User: The target is a tetratricopeptide repeat protein from Bacteroidales.

Target sequence: METIRQLINDNKTDEALRLLNEYIKKNASDDEAFYLRGNVYRKMGDIRQALNNYLTAMELNPDSPAQTAYNAQIKILDFYNKDMFNH

Starting nanobody, numbered sequentially along the chain: QVQLQESGGGLVQAGGSLRLSCAASEHTASIPQVGWFRQAPGKEREFVAAIVLVVGRTYYADSVKGRFTISRDNAKRTQYLQMSSLKPEDTAVYYCAAGRRVPRYNRPENYQYWGQGTQVTVSS

Folding the sequences together gives this model.
């Protein structure tokens, strides 16, 4: 996990995502892994996937820092677009 | 201020279908979770279904899974509960709700806004 955090900090999002995908295949109940994958998707601009991963992290651990990240993204989407929902 | 209004309740035969609607009086863009609860006479309010906005993830009580479908029309800011294969034990007042505590979907205390309720009665 520390190597993945470093890759995220260095904006090496493609490598971080690849490593997280492999890690999650073997560790599907690790809430931190979903939180970090959410951060990677956010940096890549895929906000839907970021929110989806944050939600999974919070389902696994109600105290996950993903709650703060989720709420921040909702505030940003609300600020840019009063109707931020598709469909 | 957010106000919720349910509609579509009524009397229906067992095995039948019914669609409930819930409209917000104001824009609800900052309220990320909407749900349905129900309360039968002499019982506590129980969770039925919820949907998390923007992601669209859905949750259902075991008693309704496979029979009920929650959905959202974002353009109309209206949520729906499609009920099928209805049973007499589904008889209750149905309430729509909206809450900010994602994904704390199955407890009434996690919802800050509530409708007045609509009666659903399923005859045998």
């Amino acid at each position: 996990m520390e190597t993945i955090r470093q890759l995220i900090n260095d904006n090496k999002t493609d490598e971080a995502l690849r490593l997280l995908n492999e890690y999650i295949k073997k560790n599907a109940s690790d809430d931190e892994a979903f939180y970090l994958r959410g951060n990677v998707y956010r940096k890549m601009g895929d906000i839907r996937q970021a929110l989806n991963n944050y939600l999974t992290a919070m389902e696994l651990n109600p105290d996950s820092p993903a709650q703060t990240a989720y709420n921040a993204q909702i505030k940003i989407l609300d600020f840019y677009n009063k109707d931020m929902f598709n469909h | 201020q957010v106000q919720l209004q349910e509609s579509g309740g009524g009397l229906v035969q067992a095995g039948g279908s019914l669609r409930l609607s819930c409209a917000a009086s104001e824009h609800t863009a900052s309220i990320p979770q909407v749900g349905w609860f129900r309360q039968a006479p002499g019982k506590e309010r129980e969770f039925v279904a919820a949907i998390v906005l923007v992601v669209g993830r859905t949750y259902y009580a075991d008693s309704v899974k496979g029979r009920f479908t929650i959905s959202r029309d974002n353009a109309k800011r209206t949520q729906y509960l499609q009920m099928s294969s209805l049973k007499p034990e589904d008889t209750a007042v149905y309430y729509c709700a909206a809450g900010r505590r994602v994904p704390r979907y199955n407890r009434p205390e996690n919802y800050q806004y509530w409708g007045q309720g609509t009666q659903v009665t399923v005859s045998s």

All structures and binding outcomes here are predictions, with no experiment behind them.

What happens with R57W and Y59D in the binder's CDR2?

Advisor: R57 hydrogen-bonds to target N52 and T56, rests against L55 and forms a salt bridge with E59. Binder Y59 also touches and hydrogen-bonds to E59. Computed binding goes down sharply, leaving no reliable pose. Removing a positive charge and adding a negative one beside E59 probably contributes.

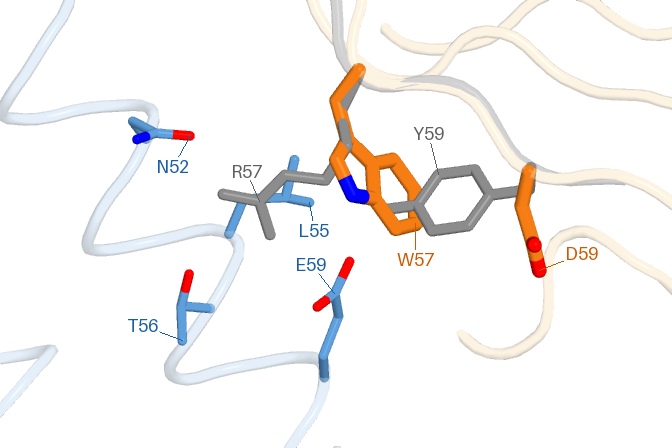
R57W and Y59D overlaid on the earlier pose near target N52, L55, T56 and E59, with old side chains gray, new ones orange and target residues blue. Each close-up shows one of several predicted models, with close polar atoms joined by dashes; the description keeps to bonds found in a majority of the models.

User: What about L53Y with Y59L?

Advisor: L53 touches target F85, and Y59 engages target E59. This design is inferior to the start by the score, and its placement is uncertain. Leucine cannot supply tyrosine's hydrogen bond, which may matter.

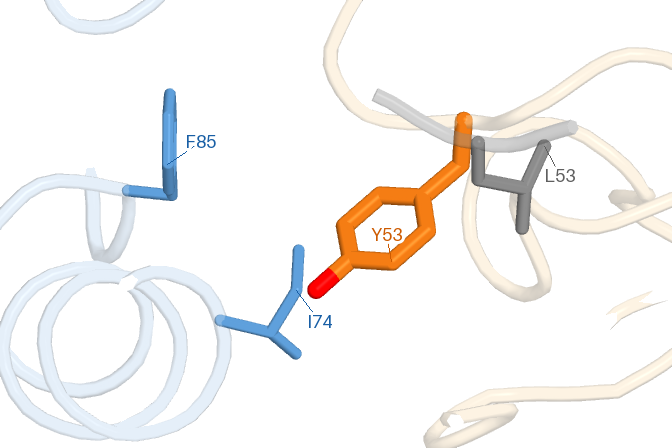
L53Y beside target I74 and F85.

User: And Y59N with R104T?

Advisor: Y59 meets target E59, while R104 in CDR3 lies against target P62. The pair is predicted to be damaging. Without a dependable pose, contacts cannot explain why.

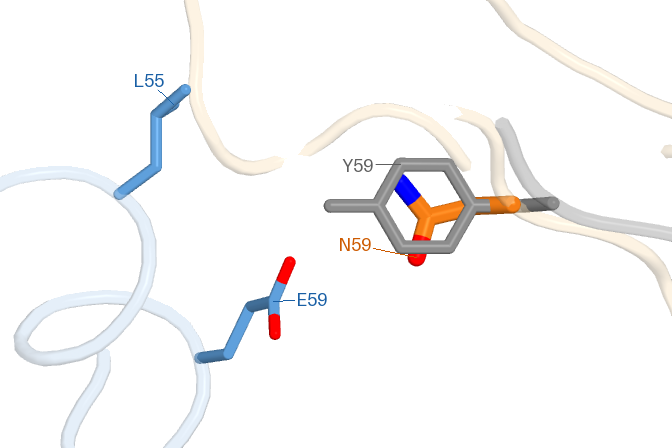
Y59N beside target L55 and E59.

User: How do V52W and V54M fare?

Advisor: V52 touches target L55. V54 contacts target L51, I74 and F85, and its backbone hydrogen-bonds to R48. Computed binding goes down. No clear pose emerges, though the larger side chains may crowd this hydrophobic patch.

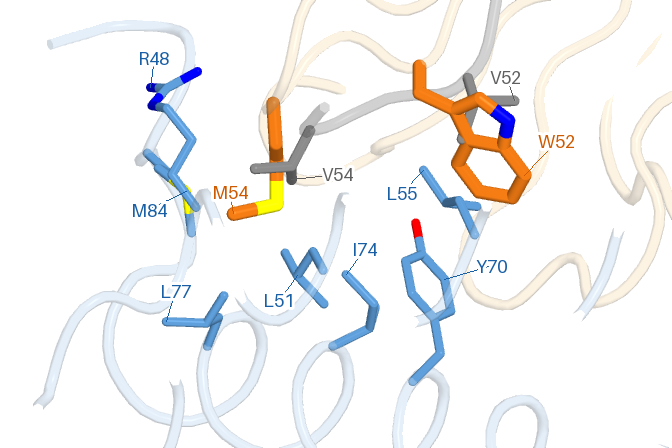
V52W and V54M among target L51, L55, Y70 and I74.

User: What do R57F and Y59Q do?

Advisor: Both original residues engage target E59, with R57 also bonding to target N52 and T56. The design is far inferior by the score and cannot be placed reliably. Phenylalanine lacks arginine's charge and hydrogen-bond donors, a plausible cost.

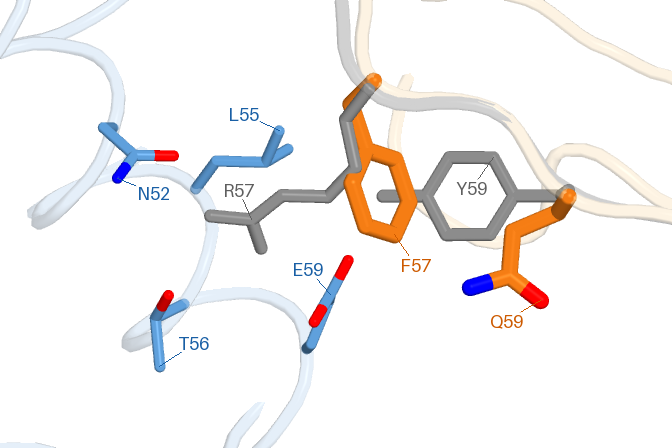
R57F and Y59Q overlaid on the earlier pose near target N52, T56 and E59.

User: What about A29S and P103G?

Advisor: A29 in CDR1 touches target F85, and P103 in CDR3 rests on target M58 and E59. Computed binding goes up greatly, making this the running best. S29 has no stable contact, and G103 only grazes target M58 and Q67. Binder V52 gains target Y70, and R101 reaches target N71 and K75, while framework N74 loses its contacts. Glycine may let CDR3 settle differently, but neither substitution is tested alone.

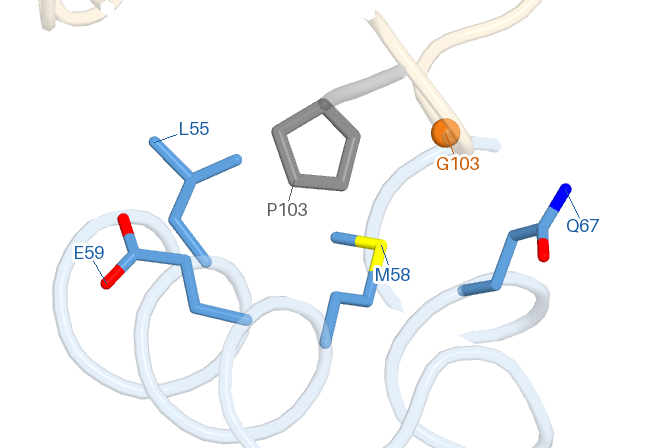
P103G near target M58, E59 and Q67.

User: Building on that, what about R101N and G103R?

Advisor: R101 touches target N71, near the similarly charged K75, and G103 skims target M58 and Q67. The pair is predicted to be strongly damaging. N101 keeps the N71 contact and R103 meets Q67. Losing glycine's flexibility may outweigh any relief from charge repulsion.

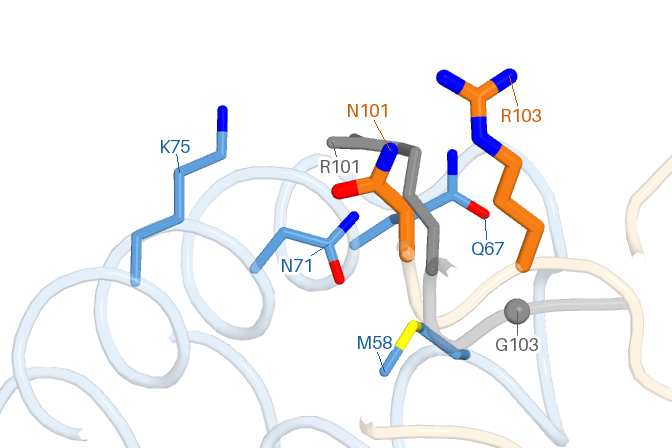
R101N and G103R near target Q67, N71 and K75.

User: And L53F with V102H?

Advisor: L53's backbone hydrogen-bonds to target Y70. V102 sits against target M58 and Y70, with backbone bonds to Q67 and N71. Computed binding goes down steeply, and the pose is unresolved. Histidine may be too large and polar for valine's site.

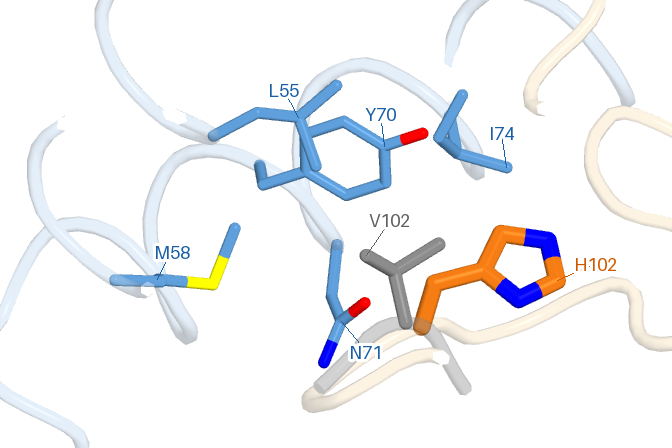
V102H near target M58, Y70 and N71.

User: How about Y59K and V102L?

Advisor: Y59 lies on target E59, and V102 on target M58 and Y70. By the score, this is far inferior to the running best. K59 forms a salt bridge with E59, but L102 loses the backbone bond to target Q67, and R104 loses a salt bridge to target D63. Charge pairing apparently cannot offset the missing ring or a shifted CDR3.

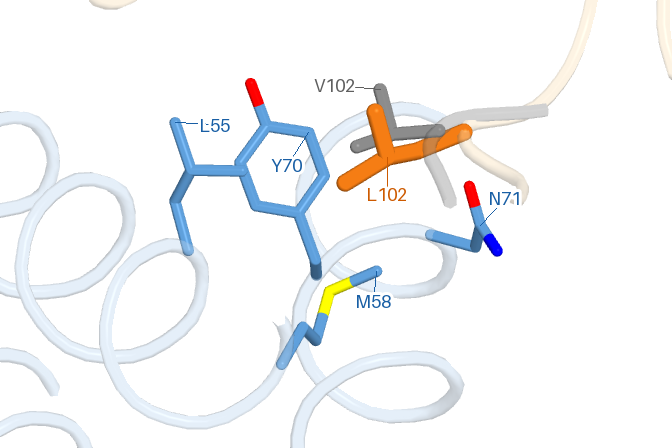
V102L near target M58, Y70 and N71.

User: What follows from S30T, R57K, Y59F and R101I?

Advisor: S30 brushes target D78, R57 and Y59 hold the region around target E59, and R101 touches target N71. The set is predicted to be very damaging, with no trustworthy pose. Even conservative substitutions may break hydrogen bonds, since lysine lacks arginine's branched head and phenylalanine lacks a hydroxyl.

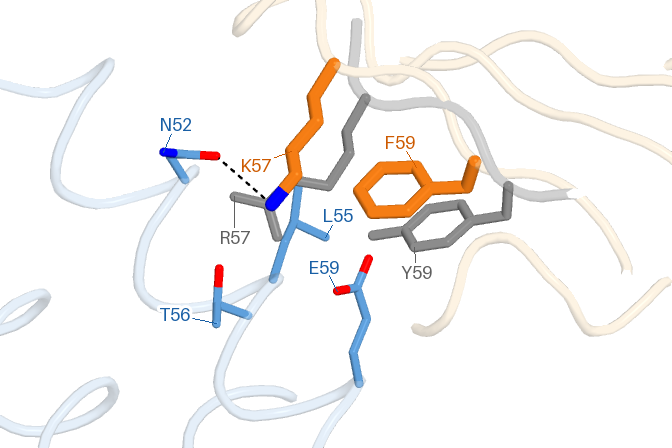
R57K and Y59F near target N52, T56 and E59.

User: And V52I with R101E?

Advisor: V52 contacts target L55 and Y70, while R101 lies on target N71 near K75. The design is superior by the score and becomes the running best. I52 keeps both contacts, and E101 retains N71 while forming a salt bridge with K75. Turning repulsion into attraction is the likely benefit, although isoleucine may contribute.

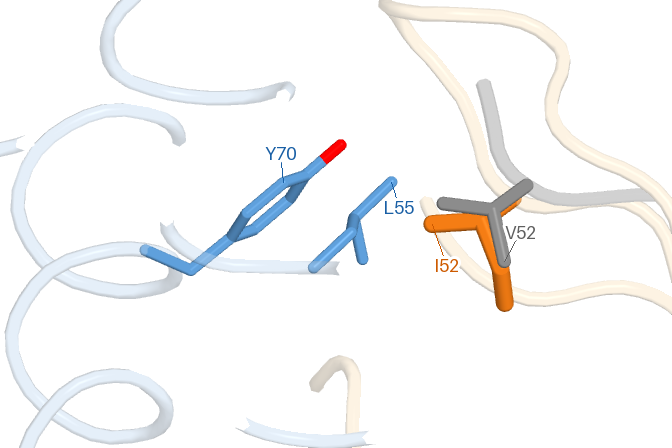
V52I beside target L55 and Y70.

User: From there, what about E26S, T28A, Y59N and R104T?

Advisor: E26 has no stable contact, T28 grazes target D78, Y59 engages target E59, and R104 meets target P62 and D63. Computed binding goes down markedly. S26 and A28 have no steady partners, N59 keeps only a hydrogen bond to E59, and T104 just brushes P62. Losing the ring's packing and the D63 salt bridge probably hurts.

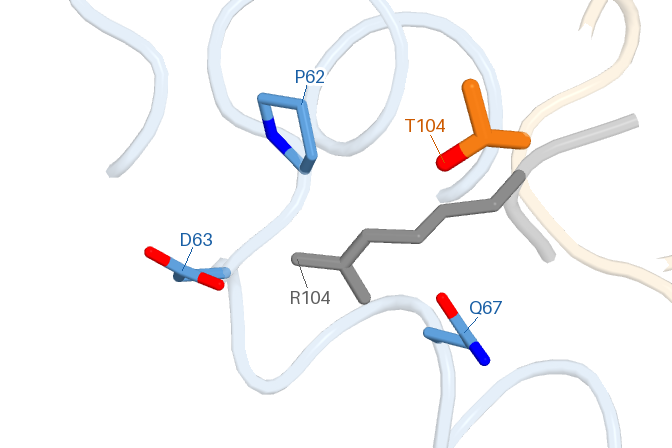
R104T near target P62, D63 and Q67.

User: What if Y59N comes with P32L?

Advisor: P32 in CDR1 touches target I74, and Y59 rests on and bonds to target E59. This is predicted to be highly damaging. L32 still touches I74, and N59 again bonds without packing. Every design containing Y59N has fallen behind, suggesting that the ring matters, though the substitution never appears alone.

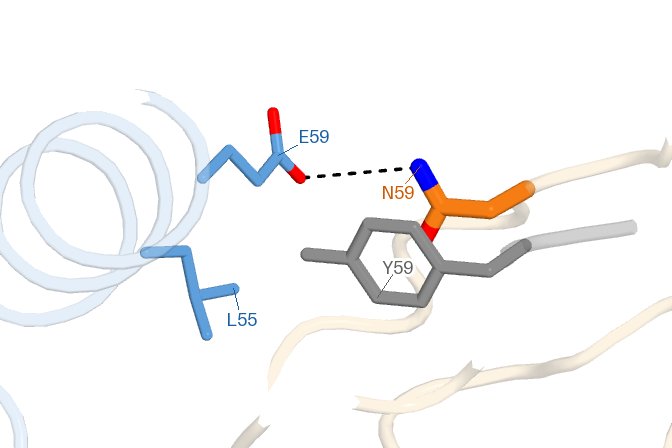
Y59N near target L55 and E59.

User: How do V102P and G103V fare?

Advisor: V102 contacts target M58 and Y70 and bonds through its backbone to N71, while G103 skims target Q67. The result is far inferior by the score. P102 touches target L55, M58 and Y70, and V103 touches target M58 and P62, but the N71 bond disappears. Proline lacks a backbone NH, and both substitutions probably restrict the loop.

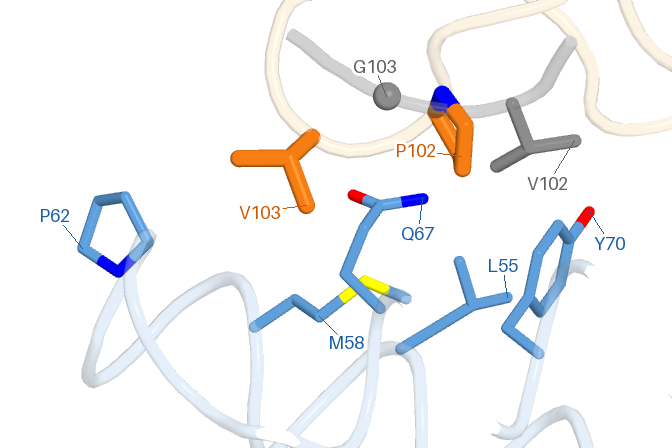
V102P and G103V near target M58, P62 and Y70, with the old binder overlaid on the new pose.

User: What about T28V, I31L, V102A and R104H?

Advisor: T28 and I31 lightly touch target D78 and F85, respectively. V102 sits on target M58 and Y70, and R104 meets target P62 and D63. Computed binding goes down. V28 and L31 make no lasting contact, A102 loses M58, and H104 bonds to P62's backbone but gives up D63. Reduced packing and the lost salt bridge could each contribute.

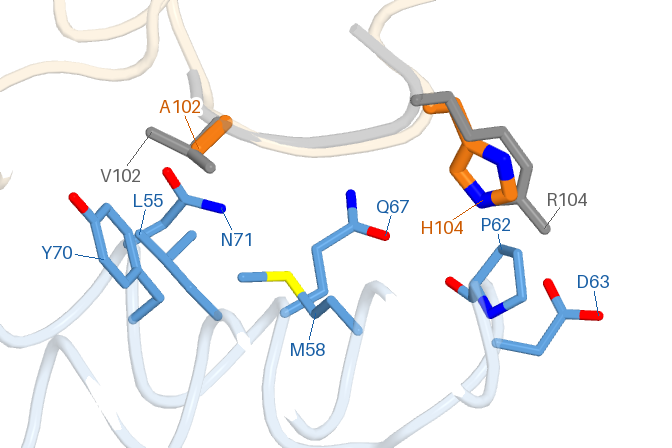
V102A and R104H near target M58, P62, D63 and Y70.

User: And P32H, V54L, R100H and Q112D?

Advisor: P32 touches target I74. V54 now contacts target M84 and F85, with a backbone bond to Y70, while binder R100 and Q112 have no steady partners. The set is predicted to be advantageous and becomes the running best. H32 keeps I74 and adds packing and a hydrogen bond with target D78, and L54 shifts to target L51. H100 grazes I74, and D112 stays unengaged. The D78 bond and hydrophobic repacking are plausible causes, but their effects cannot be separated.

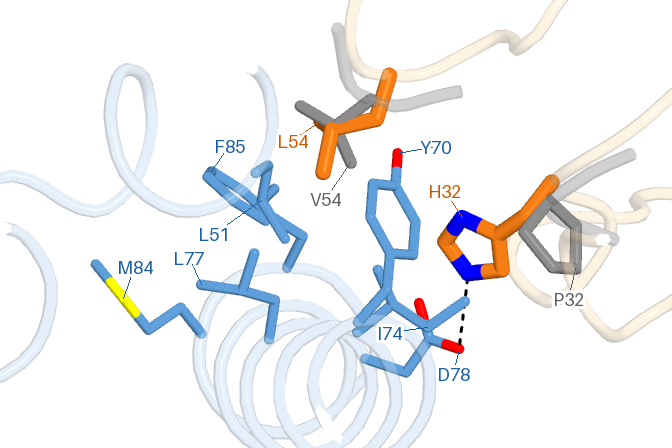
P32H and V54L near target L51, I74 and D78.

User: On that background, what do T28S, H32A, L54I and G103S do?

Advisor: T28 has no stable contact, H32 holds target I74 and D78, L54 touches target L51, and G103 brushes target M58 and Q67. The design is inferior by the score. S28 and A32 lack steady contacts, I54 moves to target R48, I74 and F85, and S103 skims Q67. Losing histidine's contacts is one likely cost.

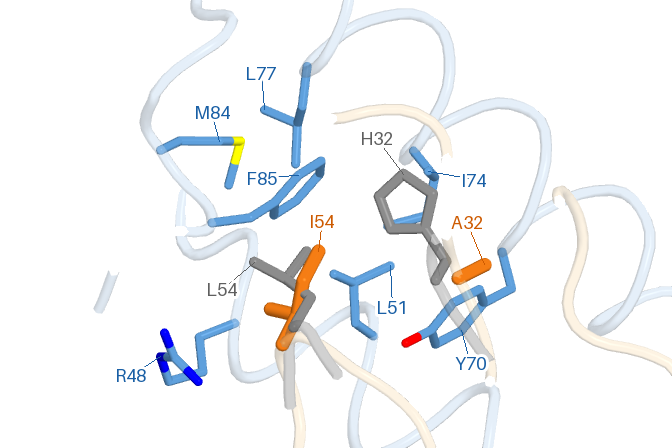
H32A and L54I near target R48, L51, I74 and F85.

User: How about V55H and R57N?

Advisor: V55 contacts target L51, L55 and Y70, and R57 bonds to target N52, T56 and E59. Computed binding goes down. H55 gains hydrogen bonds to N52 and Y70, but N57 retains only a contact with L55. The new bonds seem not to replace arginine's network.

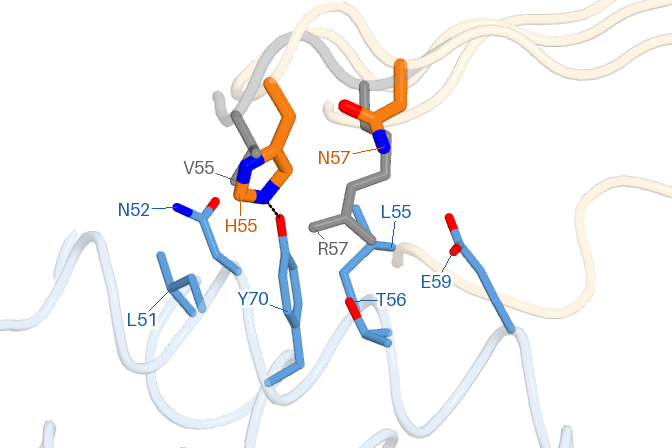
V55H and R57N near target N52, L55, E59 and Y70.

User: And R57T with R104M?

Advisor: R57 forms a salt bridge with target E59, as R104 does with target D63. The pair is predicted to be severely damaging, and no credible pose remains. Removing both positive charges probably weakens the match to this acidic stretch.

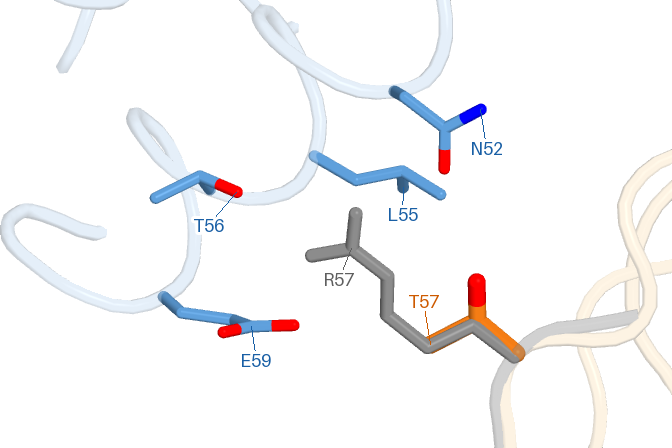
R57T overlaid on the earlier pose near target N52, T56 and E59.

User: Which design is best overall, and what does this target want?

Advisor: The best carries A29S, P32H, V52I, V54L, R100H, R101E, P103G and Q112D. It is far superior to the start by the score, with a confidently predicted interface.

Its sequence: QVQLQESGGGLVQAGGSLRLSCAASEHTSSIHQVGWFRQAPGKEREFVAAIILLVGRTYYADSVKGRFTISRDNAKRTQYLQMSSLKPEDTAVYYCAAGHEVGRYNRPENYDYWGQGTQVTVSS

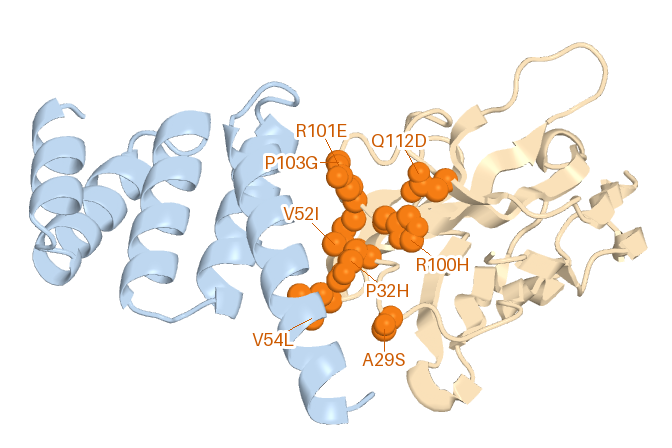
The whole final complex, with the target pale blue, the binder pale orange and side chains that differ from the start as orange spheres.

The predictions favor aliphatic side chains at binder positions 52, 54, 55 and 102, covering target L51, L55 and Y70, with V102's backbone bonding to target N71. Around that patch, they favor complementary polar groups: R57 for target N52, T56 and E59, Y59's ring and hydroxyl for target E59, R104 for target D63, E101 for target K75, and H32 for target D78. Glycine appears to suit binder position 103.

They disfavor replacing binder R57, Y59 or R104, resizing V102, stiffening positions 102 and 103, or placing positive charge beside target K75. Because the substitutions all come in groups, each single-position preference remains an inference.